# Mutating a minibinder against a DUF5662 family protein

The target was a DUF5662 family protein from *Haploplasma modicum*, possibly a single domain of it.

Target sequence: MSNVSRHLKTVFKHRREVRKACFKMGLYYQGLTHDLSKFSIKELKVGFKYSNGKQSPIENEKQELGYSYAWQHHQNKNPHHWEYWIDYKTVSPYESIAYGVKIPFKYVLEMVADFIGAGKTYNKKTWNKKMPLEYYLKTYPRRIYHKDTDKLLRYLFTLIARDSVSYTDSLKEIRKNKKKLKKLYENSSNFNI

Starting binder sequence: MSEKEKEKARDRRNIKEMLKYLFKDLDKNIKKVENGDDDAIYDVLDIIAFMIMLYYVAKEMLQ

Folding the sequences together gives this model.
């Protein structure tokens, strides 16, 4: 199997696993449309230009240019990425700092599905329901989240990680309580759960 | 061979390999649908959508 074919297989598998997780949480449109920007001409052209079988095309583009237009396009098209919600504020005439905007509830749920789908795609035989929480905690220190979004993500991943409740039943619970949780999250100025 | 000629040769090779994979994967998923796996219809549609986009990318890259 060629490197481009292996990449394509991974893209289809990732979309499938995210769609399945989304559907279990009642996110049908988002499950069908997740990562469609990967089919765009802009992102595909980088795949053709920078595929070499050793690293992702995105990583190769970054090594050549110092940044990746394909990655910038991807994160700007996909609100389920934390980078989509980064804003800046001026703190002095010569300094701005980055901060995270509170992510709308539906995109937090799609982000949870994305963590699950990526984990299942990369770790199919060894994947378990605790891995989304473990990966979130590992990557959190180098990412920027609004405090309420962080609290919601930790809550959702902790629900999924519980020993006493199956993976499928945890997603059903999220689906069942979706409207109540959305209202609590989006209507508070200091979310607690 | 010039750098542009090397790039075009690579792009042709990659398009060929993607097409081989797409047809194989399409056939596999059509058979799953025929055998009662209704969820595989979404995978069939993904493959077809990608084939359509690959046509436009190939047209642009091989000019």
């Amino acid at each position: 199997m060629s490197n481009v074919s292996r990449h394509l297989k991974t893209v289809f598998k990732h979309r499938r696993e995210v769609r399945k997780a989304c559907f279990k949480m009642g996110l049908y449109y988002q499950g069908l449309t997740h990562d469609l920007s990967k089919f765009s001409i802009k992102e595909l052209k980088v795949g053709f230009k920078y595929s070499n079988g050793k690293q992702s095309p995105i990583e190769n583009e970054k090594q050549e240019l110092g940044y990746s237009y394909a990655w910038q396009h991807h994160q700007n098209k996909n609100p389920h990425h934390w980078e989509y919600w980064i804003d800046y504020k001026t703190v002095s005439p010569y300094e701005s700092i980055a901060y995270g905007v509170k992510i709308p509830f539906k995109y937090v749920l799609e982000m949870v599905a994305d963590f699950i789908g990526a984990g299942k795609t990369y770790n199919k035989k060894t994947w378990n329901k605790k891995m989304p929480l473990e990966y979130y905690l590992k990557t959190y220190p180098r990412r920027i989240y609004h405090k309420d979004t962080d609290k919601l993500l930790r809550y959702l991943f902790t629900l999924i990680a519980r020993d006493s409740v199956s993976y499928t039943d945890s997603l059903k619970e999220i689906r069942k309580n979706k409207k109540k949780l959305k209202k609590l999250y989006e209507n508070s100025s200091n979310f607690n759960i | 061979m010039s750098e542009k000629e090397k790039e075009k040769a690579r792009d042709r090779r990659n398009i060929k390999e993607m097409l081989k994979y797409l047809f194989k994967d399409l056939d596999k998923n059509i058979k799953k649908v025929e055998n009662g796996d209704d969820d595989a219809i979404y995978d069939v549609l993904d493959i077809i959508a990608f084939m359509i986009m690959l046509y436009y990318v190939a047209k642009e890259m091989l000019q």

All the structures and outcomes here were computed, and none was measured in an experiment.

## Isoleucine 15 to tryptophan

The first variant changed isoleucine 15 to tryptophan in the starting design, our initial baseline. Ile15, on the binder's first helix, lay against the target's Phe48. Predicted binding was essentially unchanged, so the baseline stayed.

Trp15 found no lasting contact, while the binder's Asp11 gained a salt bridge to the target's Lys45. Small gains and losses may have balanced out.

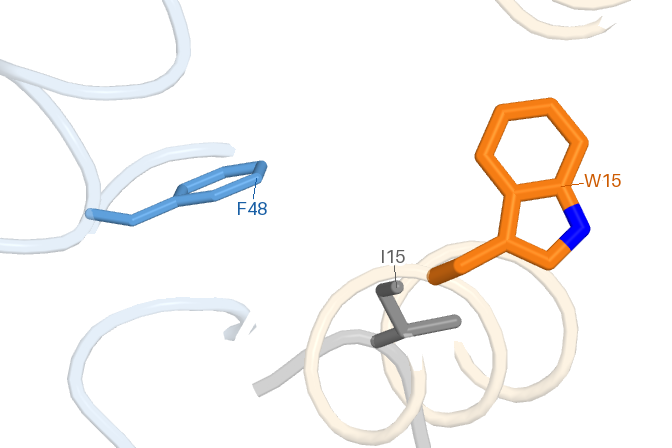
Isoleucine 15 to tryptophan near Phe48, with the old side chain in gray, the new one in orange and target residues in blue. These views use one predicted model apiece and draw its polar contacts as dashes; the discussion ignores those that don't recur across predictions.

## Glutamate 17 to aspartate, methionine 61 to valine

Next came glutamate 17 to aspartate with methionine 61 to valine. Glu17 touched the target's Ser2 and made a backbone hydrogen bond with Ser5, while Met61, late in the second helix, met Phe48. Predicted affinity rose, and this variant became the baseline.

Asp17 kept the same partners, and Val61 met the target's Lys45 instead. The binder's Arg10 now reached Lys49, and its Asn14 hydrogen-bonded to the backbone of Phe48. Shorter side chains may have let the helices settle more closely, but neither mutation could be credited separately.

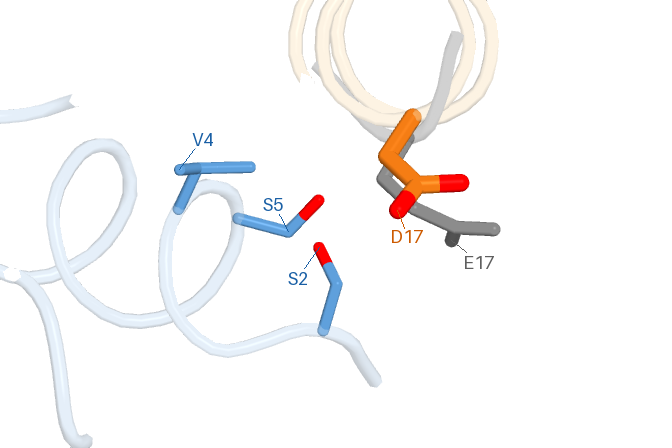
Glutamate 17 to aspartate, with the target's Ser2, Val4 and Ser5.

## Aspartate 11 to valine, aspartate 39 to tryptophan

Two binder acids were replaced together: aspartate 11 to valine and aspartate 39 to tryptophan. Asp11 only grazed the target's Phe48, whereas Asp39 formed a salt bridge with Arg19. The pair was inferior by the score and was dropped.

Val11 held no stable contact. Trp39 lay against the target's Lys20 and Phe23, and the binder's Asp46 picked up a bridge to Arg19. Removing negative charge near a basic surface might have been costly, though this variant could not show which mutation mattered.

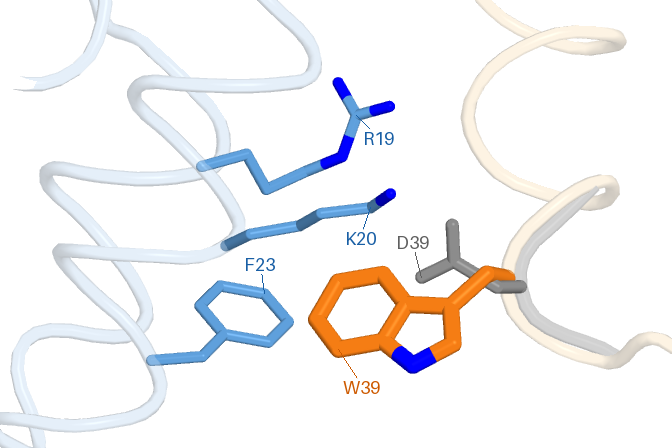
Aspartate 39 to tryptophan, with the target's Arg19, Lys20 and Phe23.

## Isoleucine 15 to leucine, tyrosine 21 to methionine

This variant combined isoleucine 15 to leucine with tyrosine 21 to methionine. Ile15 rested on the target's Phe48, and Tyr21 spread across Met1, Ser5, Leu8, Lys9 and Phe12. Predicted affinity fell sharply, and both mutations were discarded.

Leu15 hardly reached Phe48, and Met21 lost the target's Met1 and Phe12. A flexible chain probably covered this patch less well than a flat ring, although the leucine may have shared the blame.

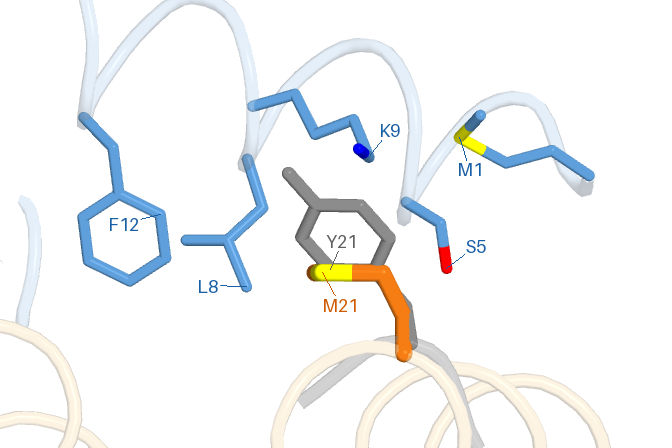
Tyrosine 21 to methionine, with the target's Met1, Ser5, Leu8, Lys9 and Phe12.

## Tyrosine 21 to glutamate

What about tyrosine 21 to glutamate, putting a charge where the binder's ring covered the target from Met1 to Phe12? Predicted binding was reduced, so tyrosine stayed.

Glu21 formed a salt bridge with the target's Lys9, as did the binder's Asp25, but it no longer touched Leu8 or Phe12. Exposed ion pairs compete with water, and these apparently could not repay the lost hydrophobic packing.

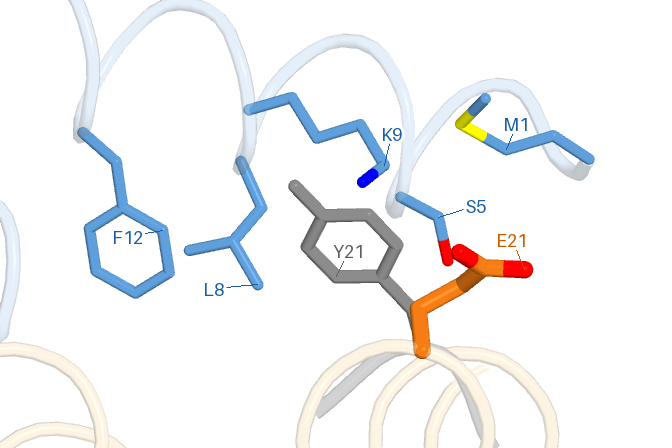
Tyrosine 21 to glutamate, with the target's Met1, Ser5, Leu8, Lys9 and Phe12.

## Asparagine 14 to serine

Asparagine 14 to serine shortened a binder residue that touched the target's Val4 and Phe48 and hydrogen-bonded to the latter's backbone. The mutation was predicted to be tolerated, without displacing the baseline.

Ser14 kept both neighbours but lost the hydrogen bond, which therefore seemed to contribute little.

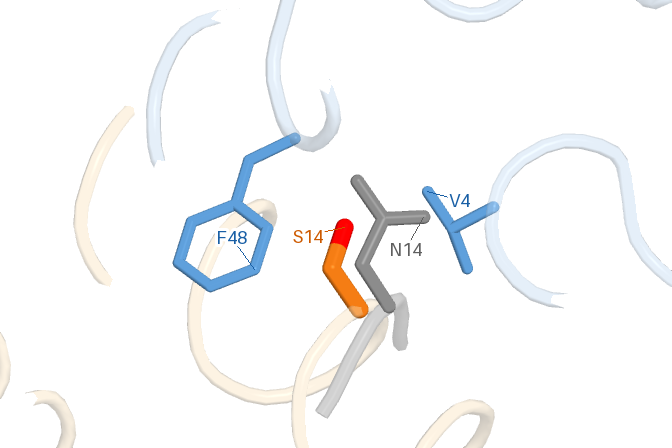
Asparagine 14 to serine, with the target's Val4 and Phe48.

## Asparagine 14 to serine, tyrosine 56 to lysine

Asparagine 14 to serine, beside the target's Val4 and Phe48, was then paired with tyrosine 56 to lysine. Tyr56, on the second helix, just brushed the target's Ile41. This variant ranked lower and was set aside.

Ser14 behaved as before, and Lys56 had no consistent partner. Since the serine alone had been neutral, suspicion fell on the lysine or the combination. Positive charge may have been unwelcome near a lysine-rich stretch of the target.

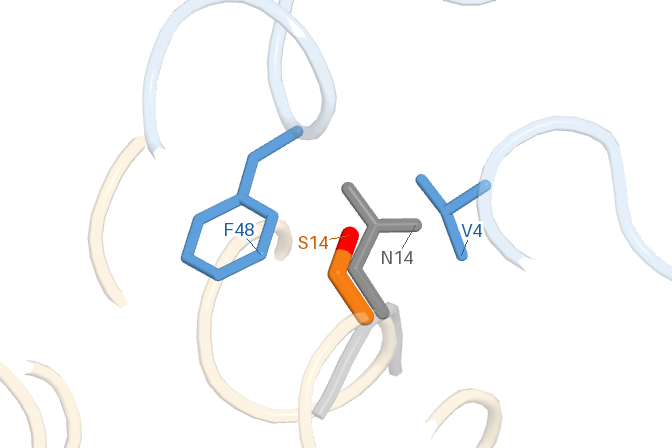
Asparagine 14 to serine in the double mutant, with the target's Val4 and Phe48.

## Aspartate 25 to alanine

Aspartate 25 to alanine trimmed a first-helix residue that made only glancing contact with the target's Phe12. Predicted affinity held level, and the baseline was retained.

Ala25 sat clear of the target, and no other contact changed, as one might expect at the rim of an interface.

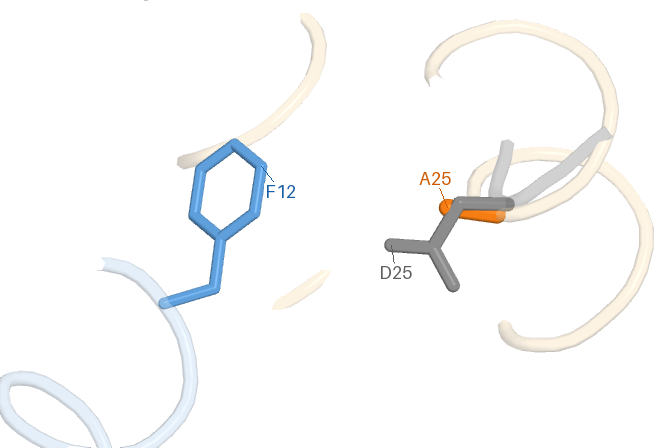
Aspartate 25 to alanine, with the target's Phe12.

## Arginine 10 to asparagine

With arginine 10 to asparagine, the binder gave up a long cationic side chain that leaned on the target's Lys49. The variant ranked about the same and was not adopted.

Asn10 only skimmed Phe48 and Lys49. Contact between two positively charged residues had perhaps been worth little to begin with.

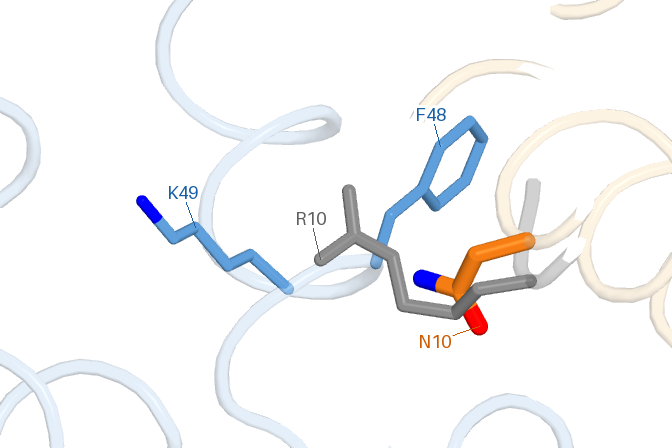
Arginine 10 to asparagine, with the target's Phe48 and Lys49.

## Asparagine 14 to alanine

Asparagine 14 to alanine removed the amide from the binder residue that met the target's Val4 and bonded to the Phe48 backbone. Predicted binding was unchanged, and asparagine remained.

Ala14 still touched both residues. Like serine, it suggested that a small side chain sufficed here, even without a hydrogen bond.

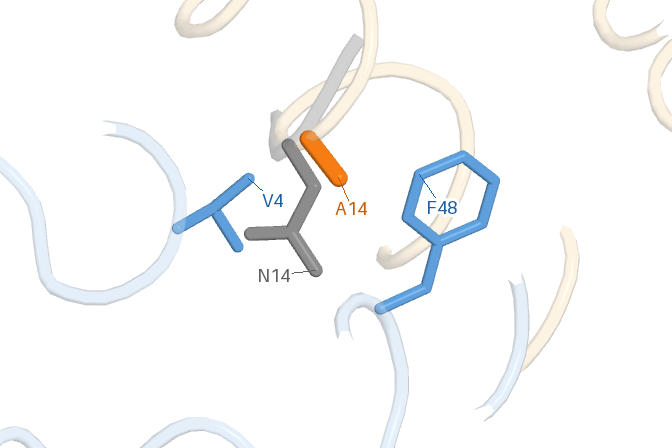
Asparagine 14 to alanine, with the target's Val4 and Phe48.

## Leucine 22 to alanine

Leucine 22 to alanine cut back a first-helix side chain that sat against the target's Leu8 and Phe12. The mutation was predicted to be advantageous, and the variant became the new baseline.

Ala22 had no persistent contact with the target. The binder's Glu60 gained Ile41, while its Asp46 left Phe12 and its Ala49 left Phe39. These contacts did not explain the gain, though relief of crowding beside Tyr21 was one possibility.

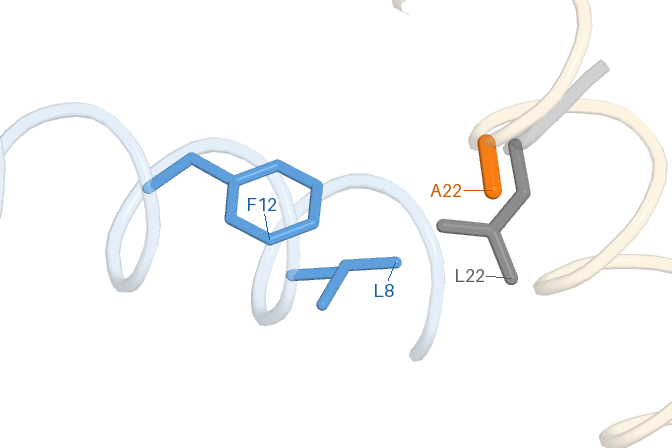
Leucine 22 to alanine, with the target's Leu8 and Phe12.

## Aspartate 39 to tryptophan

Aspartate 39 to tryptophan returned on its own, again replacing the binder's salt bridge to the target's Arg19. Predicted affinity was about the same, so the aspartate stayed.

Trp39 once more lay on the target's Lys20 and Phe23, apparently trading an ion pair for packing of similar worth. That pointed to Val11, or the pairing, as the earlier problem, although the baseline had since changed.

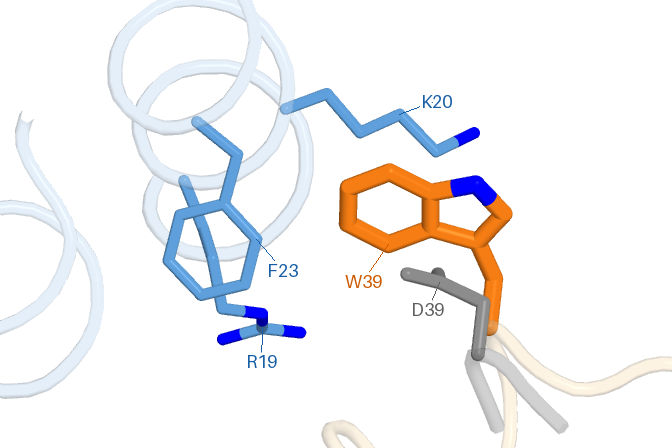
Aspartate 39 to tryptophan as a single mutation, with the target's Arg19, Lys20 and Phe23.

## Arginine 10 to lysine, asparagine 14 to serine

Arginine 10 to lysine was combined with asparagine 14 to serine. Arg10 touched the target's Lys49, and Asn14 met Val4 and Phe48. The pair was predicted to be damaging and was not kept.

Lys10 hydrogen-bonded to the backbone of Lys49, while Ser14 lacked the bond to Phe48. Each position had tolerated a mutation on the previous baseline, and the contacts gave no clear reason for this loss.

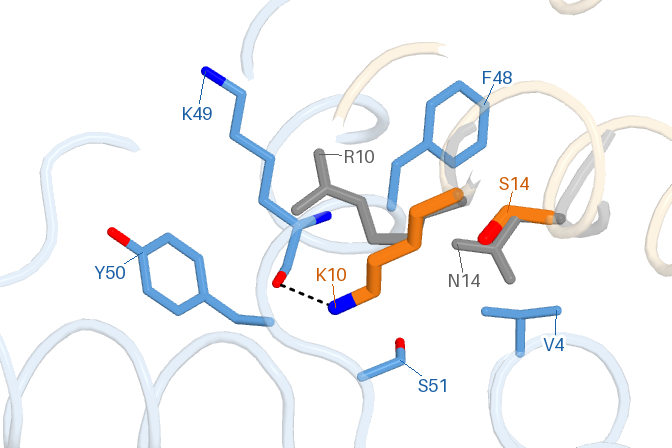
Arginine 10 to lysine and asparagine 14 to serine, with the target's Val4, Phe48, Lys49, Tyr50 and Ser51.

## Methionine 51 to leucine, valine 57 to phenylalanine

On the second helix, methionine 51 to leucine accompanied valine 57 to phenylalanine. Met51 had no regular target partner, whereas Val57 nestled against Ile41, Leu44 and Phe48. The variant was level by the score, leaving the baseline in place.

Leu51 stayed out of the interface. Phe57 added the target's Lys45, but the binder's Phe50 lost Leu44 and its Val61 lost Lys45. The larger ring seemed to gain surface at its neighbours' expense.

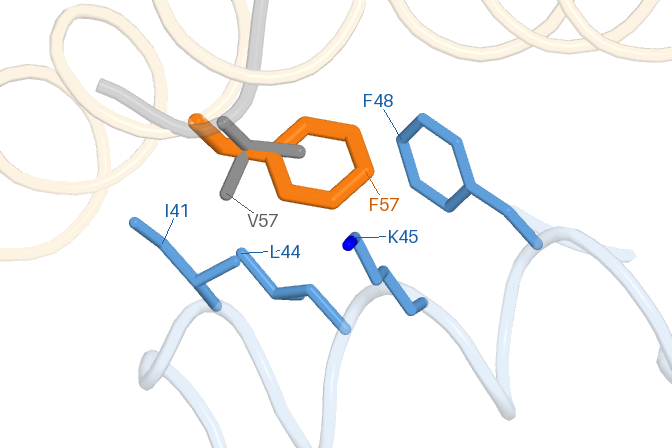
Valine 57 to phenylalanine, with the target's Ile41, Leu44, Lys45 and Phe48.

## Methionine 18 to glycine

Methionine 18 to glycine deleted a binder side chain lodged among the target's Val4, Leu8 and Phe48. Predicted binding was roughly unchanged, and the mutation was not carried forward.

Gly18 made only faint contact with Val4 and Leu8. However, the binder's Asp17 reached Val4 and its Phe50 reached Phe48, so neighbours may have compensated.

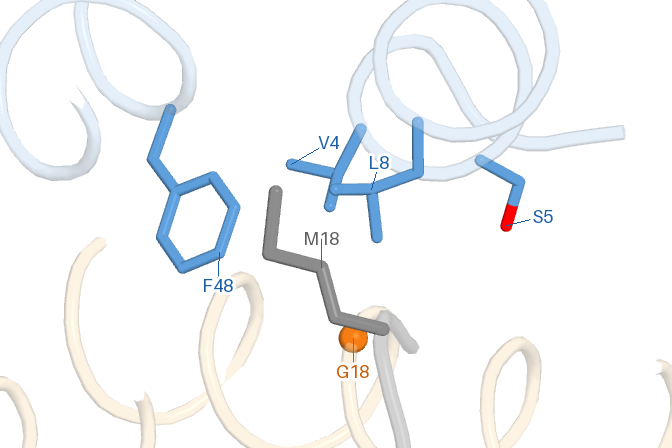
Methionine 18 to glycine, with the target's Val4, Ser5, Leu8 and Phe48.

## Methionine 18 to leucine

Methionine 18 to leucine placed a branched side chain at that same site, facing the target's Val4, Leu8 and Phe48. It ranked alongside the baseline, which kept its methionine.

Leu18 preserved all those contacts. Taken with glycine, it suggested that this position was forgiving despite its hydrophobic surroundings.

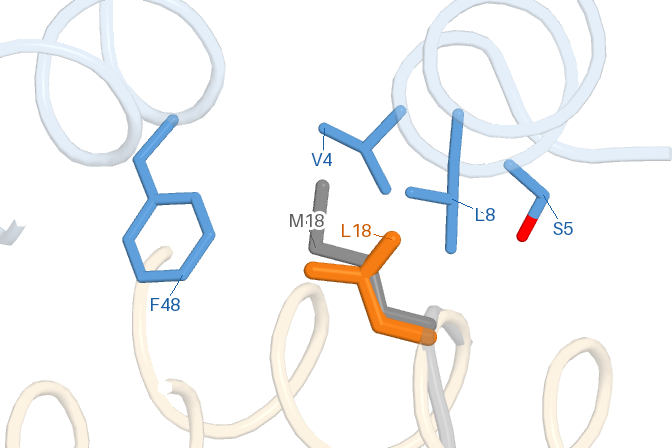
Methionine 18 to leucine, with the target's Val4, Ser5, Leu8 and Phe48.

## Aspartate 17 to threonine

Aspartate 17 to threonine altered the binder residue that touched the target's Ser2 and made a backbone hydrogen bond with Ser5. Predicted affinity fell, so aspartate was retained.

Thr17 touched Val4 instead of either serine, and the binder's Tyr21 lost Met1. An acidic side chain may have better suited the start of the target's helix, where backbone amides offer partial positive charge.

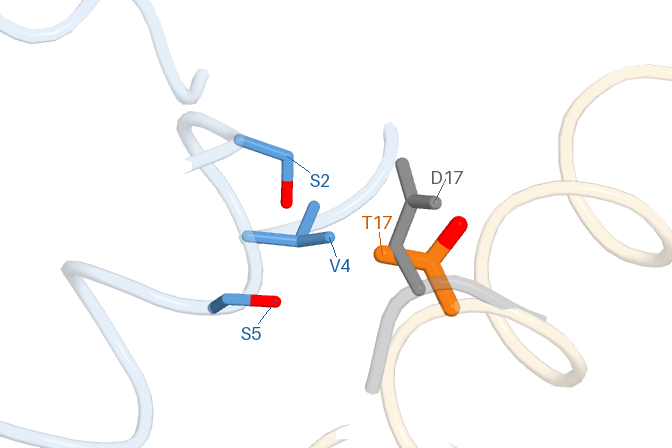
Aspartate 17 to threonine, with the target's Ser2, Val4 and Ser5.

## Aspartate 17 to glycine, tyrosine 21 to phenylalanine

Aspartate 17 to glycine was joined by tyrosine 21 to phenylalanine. Asp17 engaged the target's Ser2 and Ser5, and Tyr21 covered Met1, Ser5, Leu8, Lys9 and Phe12. Predicted binding was greatly reduced, and the baseline stood.

Gly17 scarcely met Ser5, while Phe21 kept every partner except Met1. Together they probably loosened the hold on the target's amino terminus, and glycine may also have weakened the binder's helix. Their separate effects remained unknown.

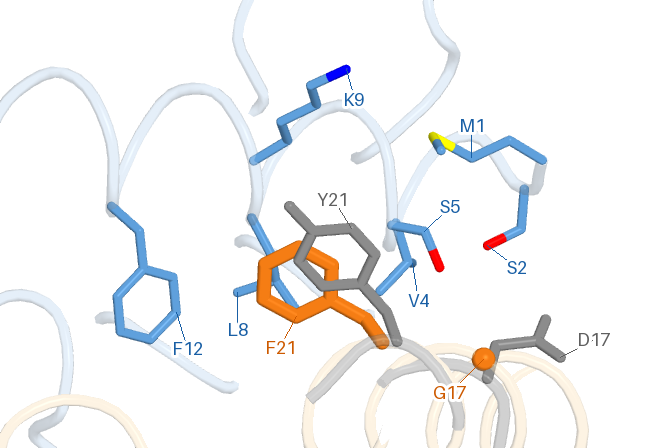
Aspartate 17 to glycine and tyrosine 21 to phenylalanine, with the target's Met1, Ser2, Val4, Ser5, Leu8, Lys9 and Phe12.

## The resulting design

The best design carried glutamate 17 to aspartate, leucine 22 to alanine and methionine 61 to valine. It ranked far higher than the start, with a confidently predicted interface.

Final binder sequence: MSEKEKEKARDRRNIKDMLKYAFKDLDKNIKKVENGDDDAIYDVLDIIAFMIMLYYVAKEVLQ

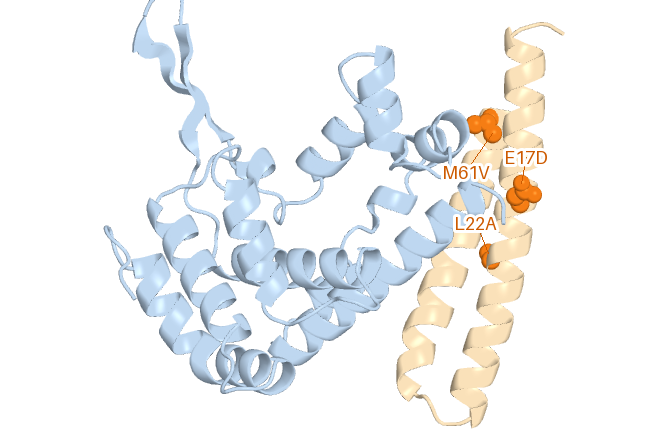
The final complex, with the target in pale blue, the binder in pale orange and side chains that differ from the start as orange spheres.

## What this target wanted from a binder

On the binder's first helix, the predictions favored tyrosine at position 21, covering the target from Met1 to Phe12, and aspartate at 17, beside Ser2 and Ser5. Alanine was preferred to leucine at 22. Positions 10, 14, 15, 18 and 25 each tolerated a single mutation.

On the second helix, the modelled interface relied on hydrophobic Ile47, Phe50, Met53 and Val57 against the target's Leu8, Phe12, Phe39, Ile41, Leu44 and Phe48, with Tyr42 on Phe23 and Leu32 and Val61 on Lys45. The binder's Asp39, Asp43, Asp46 and Glu60 supplied acids for the target's Arg15, Arg16, Arg19 and Lys45. Most of these positions were never mutated, so their importance was inferred from the structure.

The predictions favored avoiding any replacement of Tyr21, threonine or glycine at 17 and, more tentatively, valine at 11 and lysine at 10 or 56. Extra bulk at 15, 39 or 57 brought no predicted gain.